# Side-chain replacements in a nanobody directed at molybdopterin synthase

The target is the large subunit of molybdopterin synthase from Clostridiales Family XVII. Incertae Sedis.

Target sequence: MKRYALVREPIRVEACLEDIQDPACGGQALFLGTVRNEFEGRPTRGLFYDAYPALAEKELARIGAELEAEFGVRNWVLVHRVGELAVGEVSVVVAVSAPHREAAFAACRAGIDRIKARVPIWKKELWADGGARWHDEPPAR

Starting nanobody, numbered sequentially along the chain: QLQLVESGGGLVQAGGSMRLSCAASRNIRYVLMGWHRQAPGKQRELVAKIFSDVIEYADSVKGRFTISRDNTKNTVYLQMNSLKVEDTAVYYCAAQRPLSSYIYWGQGTQVTVSS

Co-folded model of the target and the binder:
């Protein structure tokens, strides 16, 4: 299966794994991005993800096509969650399957690297002390 | 590190025009670029932002200001027309990479609109 999405609900990781099952594929790779409890030493209670949905989905589709063309993956799933996420929640899934493990690992790595480089999704730290405005203000000198 | 350098600010009479530029030290093709401003005693506010073909403006500047970008020059512009005294502020260029919480800011450039 070849699927990409932005979702507001918790990502169904088990469904992503089911979608990449293929008798012709002996290699599968999964990357999970999860929300951490800190950013640069400052405690957080979560993250907020915002996006340009139509552009983000278009870019996810392009990345999926690139993984097929460059690595020969047979199945791929690219899902990113948007909105407010708590610590430990899954923000992104990259799941791929290929005939052999080398292509699966390479494609999974390339998939997440390209998402982080190109997809118009942004995040704001939700600080444990309640502040969130720093992302739209000049950095302190 | 992505560095941003603004230029084009200064003194202008109300009703006049001014163009701000923001030169980036790295490729901005996949970067959310924007202009913010801060008037004395006020909070910083978004003026305009651009990613790909998607542009947003603050209500207070719609129809008067135009944001644009030239990816080959790694430069973002703010064309400001029909300037009002209320547009007097320090204008900041801002950049945010995908999947990053870090916002890169320029030093700011003063725009002063005299009556």
């Amino acid at each position: 299966m070849k699927r990409y999405a932005l979702v507001r609900e918790p990502i169904r990781v088990e469904a992503c794994l089911e979608d990449i099952q293929d008798p012709a594929c002996g290699g599968q790779a999964l990357f999970l991005g999860t929300v951490r409890n800190e950013f640069e030493g400052r405690p957080t209670r979560g993250l907020f993800y915002d996006a340009y949905p139509a552009l983000a989905e278009k870019e996810l589709a392009r990345i999926g096509a690139e993984l097929e063309a460059e690595f020969g993956v047979r199945n791929w799933v690219l899902v990113h969650r948007v909105g407010e996420l708590a610590v430990g929640e899954v923000s992104v899934v990259v799941a791929v399957s290929a005939p052999h493990r080398e292509a699966a690992f390479a494609a999974c790595r390339a998939g997440i690297d390209r998402i982080k480089a190109r997809v118009p999704i942004w995040k704001k730290e939700l600080w444990a002390d309640g502040g969130a405005r720093w992302h739209d203000e000049p950095p302190a000198r | 590190q992505l560095q941003l350098v603004e230029s084009g600010g200064g003194l202008v009479q109300a009703g006049g025009s001014m163009r701000l530029s923001c030169a980036a030290s790295r490729n901005i093709r996949y970067v959310l670029m924007g202009w913010h401003r801060q008037a004395p005693g006020k909070q910083r506010e978004l003026v305009a932002k651009i990613f790909s073909d998607v542009i947003e403006y603050a209500d207070s500047v719609k129809g008067r200001f135009t944001i644009s970008r030239d990816n080959t020059k790694n430069t973002v512009y703010l064309q400001m027309n029909s300037l009002k005294v209320e547009d007097t502020a320090v204008y900041y260029c801002a950049a945010q990479r995908p999947l990053s919480s870090y916002i890169y800011w320029g030093q700011g450039t003063q725009v002063t609109v005299s009556s």

All structures and binding effects described here come from computation rather than measurement.

## Round 1: Tyr30 to Asn and Pro98 to Gly

After Tyr30 to Asn in CDR1 and Pro98 to Gly in CDR3, the predicted affinity is lower than that of the starting design. Tyr30 originally rests against target Arg118, and Pro98 against target Ala117, Arg118 and Val119. The variant adopts a different pose, in which Asn30 makes a backbone hydrogen bond to target Trp122 and Gly98 only grazes the surface. Losing both rings may remove support and loosen CDR3, but their effects cannot be separated. The starting design is kept.

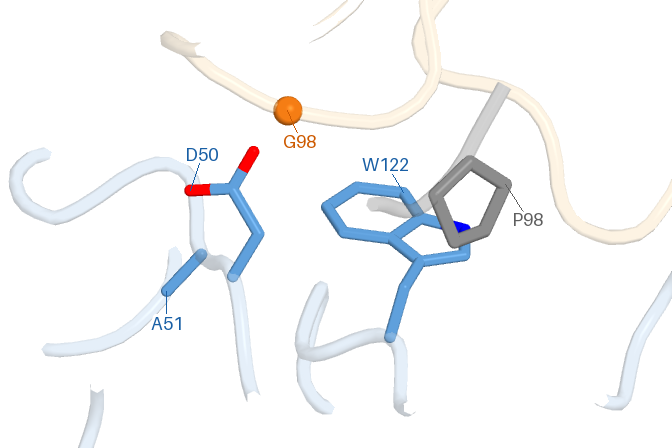
Pro98 to Gly near target Asp50, Ala51 and Trp122, with the old binder laid onto the new pose, the old side chain gray, the new one orange and target residues blue. Dashes in these pictures mark polar contacts in a single prediction; a bond that most other predictions lack is treated as absent in the text.

## Round 2: Ser52 to Asp and Leu99 to Phe

Ser52 to Asp and Leu99 to Phe are expected to make the binder superior to the best design so far. In CDR3, Leu99 sits in a pocket formed by target Tyr49, His80, Lys116 and Ile121, its backbone hydrogen-bonded to that of Ile121. Phe99 preserves these contacts and also reaches target Ile115 and Val119. In CDR2, residue 52 only brushes target Leu55 as either Ser or Asp. Fuller occupation of the pocket is the likelier explanation, although neither replacement is tested alone. Both are carried forward.

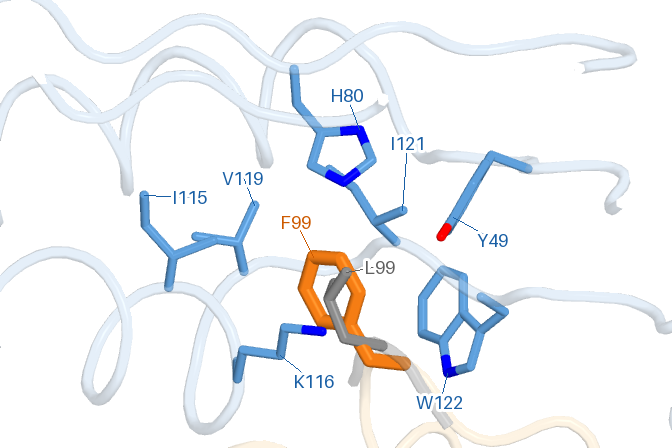
Leu99 to Phe among target Tyr49, His80, Ile115, Lys116, Val119 and Ile121.

## Round 3: Phe99 to Val and Ser101 to Ile

Against the target, Phe99 to Val with Ser101 to Ile makes for a far worse predicted binder. Val99 keeps the backbone bond but packs against only target Ile115 and Lys116. Farther along CDR3, Ile101 gives up the serine's hydrogen bond to target Glu125, while adding contacts that include target Phe39 and a backbone bond to His135. These gains apparently cannot offset an emptier pocket, a lost polar bond, or both. Neither replacement is kept.

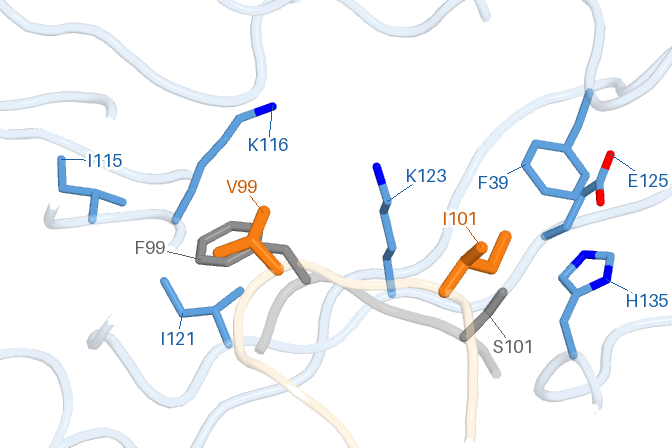
Phe99 to Val and Ser101 to Ile, with target Phe39, Ile115, Lys116, Glu125 and His135.

## Round 4: Ser100 to Gly

The replacement is Ser100 to Gly, and computed affinity is about the same. This CDR3 serine only skims target Trp122 and Lys123, and glycine makes no lasting contact, suggesting that the side chain contributes little. Binder Phe99 loses touch with target Val119, and binder Trp105 with target Asp136, at no evident cost. Ser100 stays.

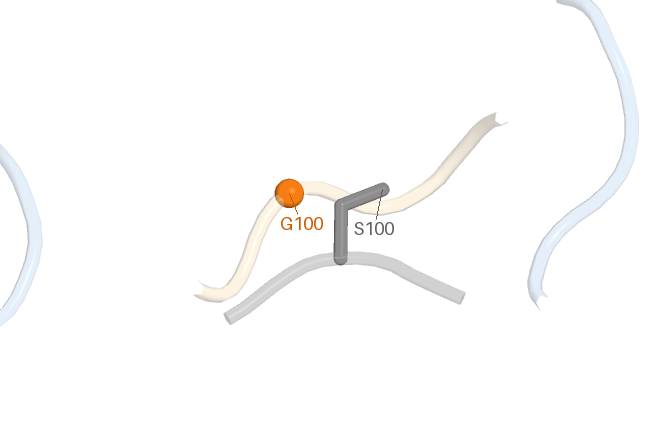
Ser100 to Gly, with no target residue close enough to be drawn.

## Round 5: Arg97 to Gly and Phe99 to Leu

After Arg97 to Gly and Phe99 to Leu, both in CDR3, the modelled affinity is far lower. Gly97 loses the backbone hydrogen bond that Arg97 makes to target Trp122, while Leu99 retains the pocket contacts except target Val119. Glycine has the same backbone atoms available for bonding, so the loss may reflect a more mobile loop, compounded by the smaller side chain in the pocket. Both replacements are dropped.

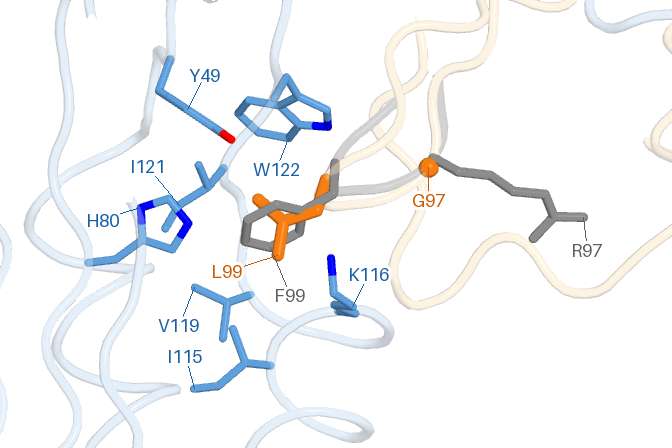
Arg97 to Gly and Phe99 to Leu, with target Tyr49, His80, Val119, Ile121 and Trp122.

## Round 6: Phe99 to Gly

In predicted binding, Phe99 to Gly leaves the nanobody far inferior to the best design so far. The backbone bond to target Ile121 survives, but all side-chain contact with the pocket disappears. This single replacement indicates that the backbone bond cannot make up for the missing ring. Phe99 is retained.

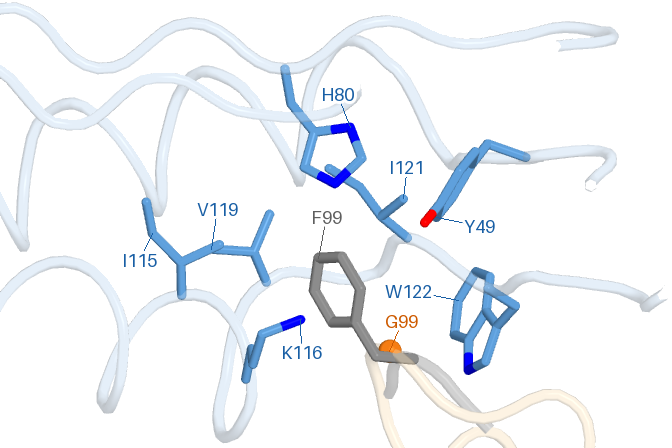
Phe99 to Gly among target Tyr49, His80, Ile115, Lys116 and Ile121.

## Round 7: Pro98 to Trp

Pro98 to Trp makes for a far worse binder in the prediction. Proline lies against target Ala117 and Arg118 at the end of a helix. The tryptophan variant cannot be placed reliably on the target, so its contacts offer no explanation. Excess bulk and loss of proline's backbone restraint are both plausible. Pro98 stays.

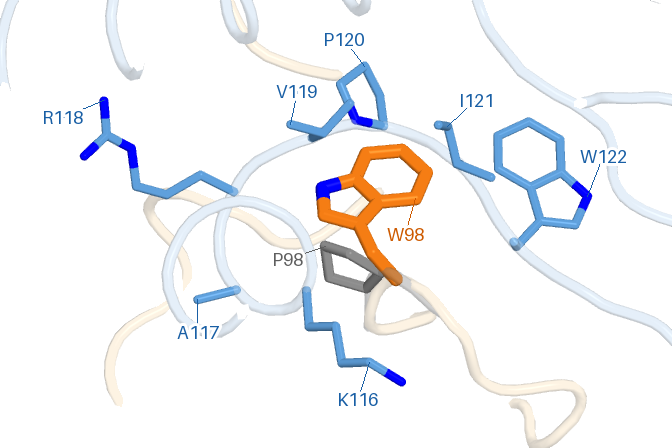
Pro98 to Trp beside the target segment from Lys116 to Trp122.

## Round 8: Phe99 to Lys

This round introduces Phe99 to Lys, and predicted affinity worsens sharply. Lys99 keeps the backbone bond, touches target Lys116 and hydrogen-bonds to target His80, but lacks the ring's broad packing against Tyr49 and the aliphatic pocket walls. A positive charge probably also sits poorly in this largely nonpolar site beside a target lysine. The replacement is discarded.

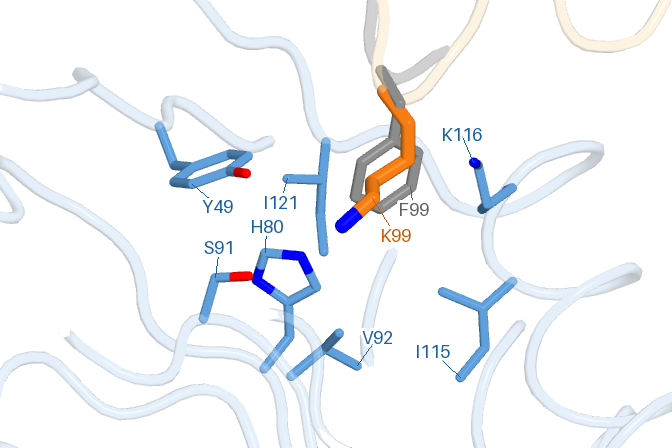
Phe99 to Lys, with target Tyr49, His80, Ser91, Val92 and Lys116.

## Round 9: Phe51 to Tyr and Phe99 to Leu

After Phe51 to Tyr and Phe99 to Leu, the expected affinity is about the same. In CDR2, Tyr51 keeps the phenylalanine's contacts with target Tyr52, Leu55, Pro120 and Trp122, and adds a hydrogen bond to the backbone of target Arg118. Leu99 no longer reaches target Ile115 or Val119. Elsewhere, binder Arg97 loses its backbone bond, and binder Arg29 no longer sits close to the like-charged target Arg62. Gains and losses may cancel. The best design so far is unchanged.

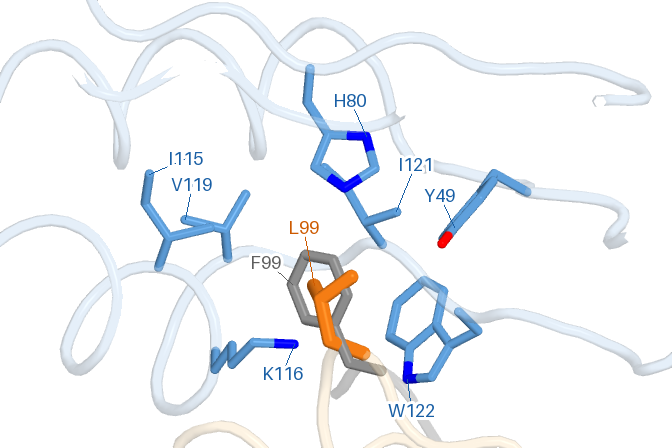
Phe99 to Leu among target Tyr49, His80, Ile115, Val119 and Ile121.

## Round 10: Leu32 to Val

Leu32 to Val is predicted to make the binder inferior to the best design so far. Either side chain at this CDR1 position touches target Trp122, so the contacts do not explain the decline. The shorter, beta-branched valine may cover the indole ring less closely. Leu32 is kept.

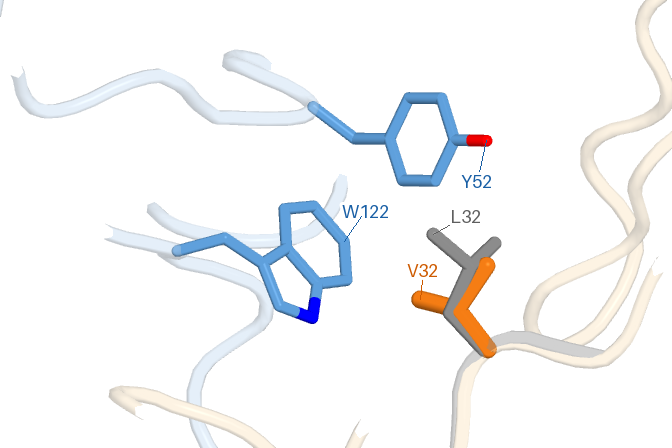
Leu32 to Val beside target Tyr52 and Trp122.

## Round 11: Phe99 to Val

Against the target, Phe99 to Val alone gives a far worse computed binder. Valine holds the backbone bond to target Ile121, but its packing shrinks to target Lys116, probably because it is too short to fill the pocket. This replacement could by itself account for the large loss in round 3, leaving the effect of Ile101 unresolved. Phe99 remains.

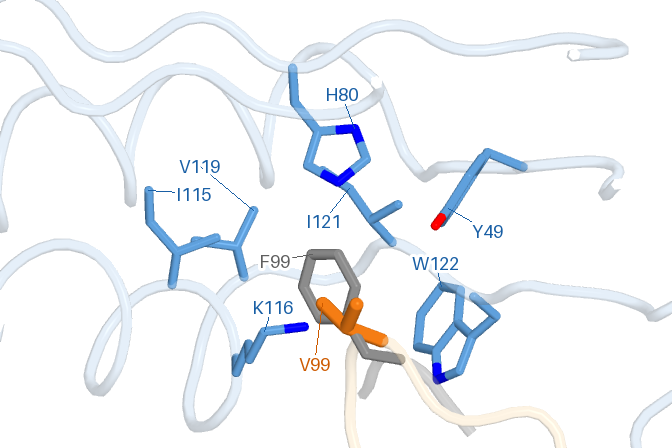
Phe99 to Val among target Tyr49, His80, Ile115, Lys116 and Ile121.

## Round 12: Arg97 to Met and Ile103 to Ser

The replacements are Arg97 to Met and Ile103 to Ser, and modelled affinity is roughly maintained. Met97 loses the backbone bond to target Trp122. Late in CDR3, where Ile103 only skirts target residues 134 to 137, Ser103 forms a backbone bond with target His135 and touches Asp136. Binder Arg44 also meets target Pro138. These gains may balance the loss, or both side chains may matter little. Neither replacement is adopted.

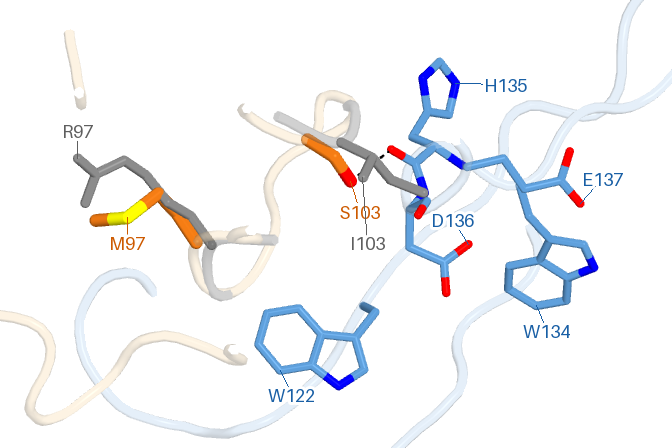
Arg97 to Met and Ile103 to Ser, with target Trp122, Trp134, His135, Asp136 and Glu137.

## Round 13: Tyr30 to Gln and Ser101 to Val

After Tyr30 to Gln and Ser101 to Val, the predicted affinity is much lower. Gln30 scarcely reaches target Arg118, which also loses contact with binder Pro98, and binder Arg97 loses its backbone bond. Val101 gains contact with target Phe39 and His135 but has no hydroxyl to bond with target Glu125. Removing an aromatic face from the arginine or a polar partner from the glutamate could each be costly, and this round does not distinguish them. Both replacements are dropped.

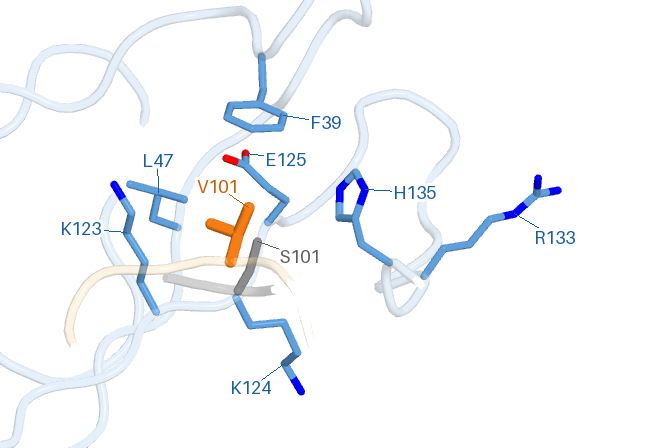
Ser101 to Val, with target Phe39, Lys123, Glu125 and His135.

## Round 14: Arg97 to Pro and Ile103 to Leu

In terms of computed binding, Arg97 to Pro with Ile103 to Leu makes the nanobody superior to the best design so far. Pro97 keeps the backbone bond to target Trp122, Leu103 remains in light contact around target His135, and binder Phe99 loses target Val119. The contacts therefore do not explain the gain. One possibility is that consecutive prolines at 97 and 98 hold CDR3 near its bound shape, though Leu103 may also contribute. Both are carried forward.

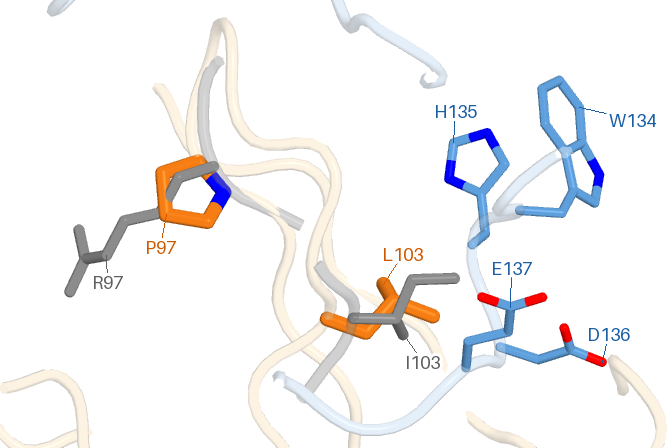
Arg97 to Pro and Ile103 to Leu, with target Trp134, His135, Asp136 and Glu137.

## Round 15: Phe51 to Leu

Phe51 to Leu makes for a better predicted binder. Leucine meets the same target residues as phenylalanine, namely Tyr52, Leu55, Pro120 and Trp122, so no new contact accounts for the result. This hydrophobic patch apparently needs no aromatic partner, and a smaller, more adaptable side chain may settle more easily among its rings. Leu51 is carried forward.

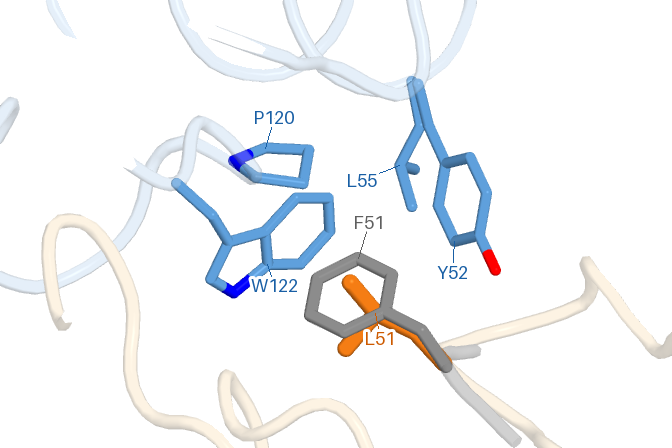
Phe51 to Leu among target Tyr52, Leu55, Pro120 and Trp122.

## Round 16: Asp52 to Ile and Pro97 to Val

This round pairs Asp52 to Ile with Pro97 to Val, and expected affinity worsens. Binder Asp52 now rests against target Leu55, as does Ile52. Val97 keeps the backbone bond to target Trp122, and binder Phe99 regains target Val119. No lost contact explains the decline. It would fit a stiffening role for Pro97, but removal of the aspartate could also be responsible. Neither replacement is kept.

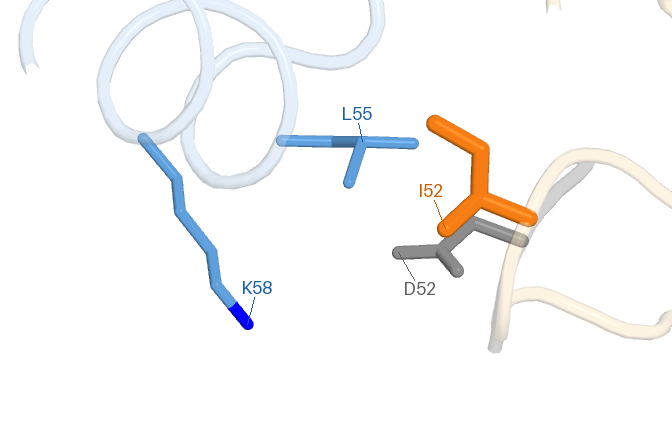
Asp52 to Ile beside target Leu55 and Lys58.

## Round 17: Phe99 to Leu and Leu103 to Ile

After Phe99 to Leu and Leu103 to Ile, the computed affinity is lower. Leu99 loses target Tyr49 and Ile115. Ile103 trades packing against target His135 for contact with Trp134 and a backbone bond to His135, while binder Ser100 gains a backbone bond to target Lys123. As in round 3, added contacts outside the pocket seem not to compensate for filling it less, although the two replacements are not separated. Both are discarded.

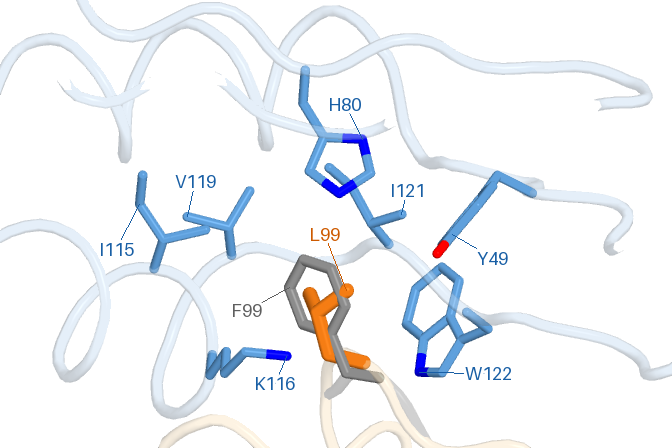
Phe99 to Leu, with target Tyr49, His80, Ile115, Lys116 and Ile121.

## The final design and what the target favors

The best design overall comes from round 15 and is predicted to bind far better than the starting nanobody, with a confidently modelled interface. It carries Phe51 to Leu, Ser52 to Asp, Arg97 to Pro, Leu99 to Phe and Ile103 to Leu.

Final sequence: QLQLVESGGGLVQAGGSMRLSCAASRNIRYVLMGWHRQAPGKQRELVAKILDDVIEYADSVKGRFTISRDNTKNTVYLQMNSLKVEDTAVYYCAAQPPFSSYLYWGQGTQVTVSS

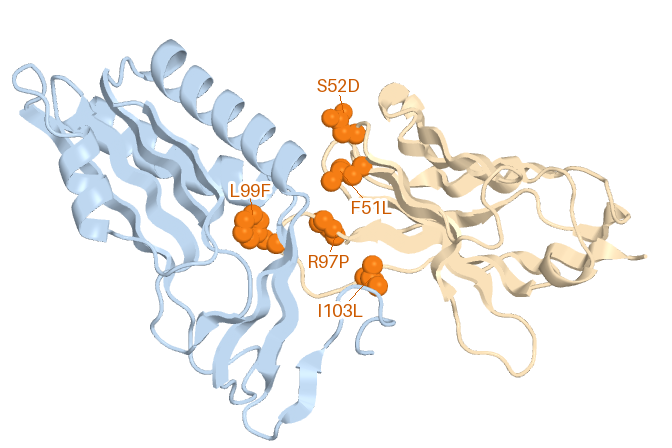
The final complex, with the target pale blue, the binder pale orange and side chains that differ from the start as orange spheres.

Above all, the predictions favor a large hydrophobic side chain at binder position 99, filling the pocket of target Tyr49, His80, Ile115, Lys116 and Ile121 while its backbone pairs with Ile121. Phenylalanine is the best tried, and leucine keeps pace only alongside Tyr51. Glycine, valine and lysine are each strongly disfavored.

The neighboring patch around target Tyr52 and Trp122 favors leucine at binder positions 32 and 51, over valine and phenylalanine respectively. In CDR3, the predictions favor Pro98 against target Ala117 and Arg118, probably supported by Pro97, whose backbone bonds to target Trp122. Pro97, Asp52 and Leu103 each enter as part of a pair, so their individual value is uncertain.

Binder Tyr30 against target Arg118 and binder Ser101 bonded to target Glu125 appear worth preserving, again on paired evidence, while position 100 tolerates glycine. The predictions argue against tryptophan at 98, less certainly against glycine at 97 or 98, and against trading pocket occupancy for extra contacts near the target's C terminus.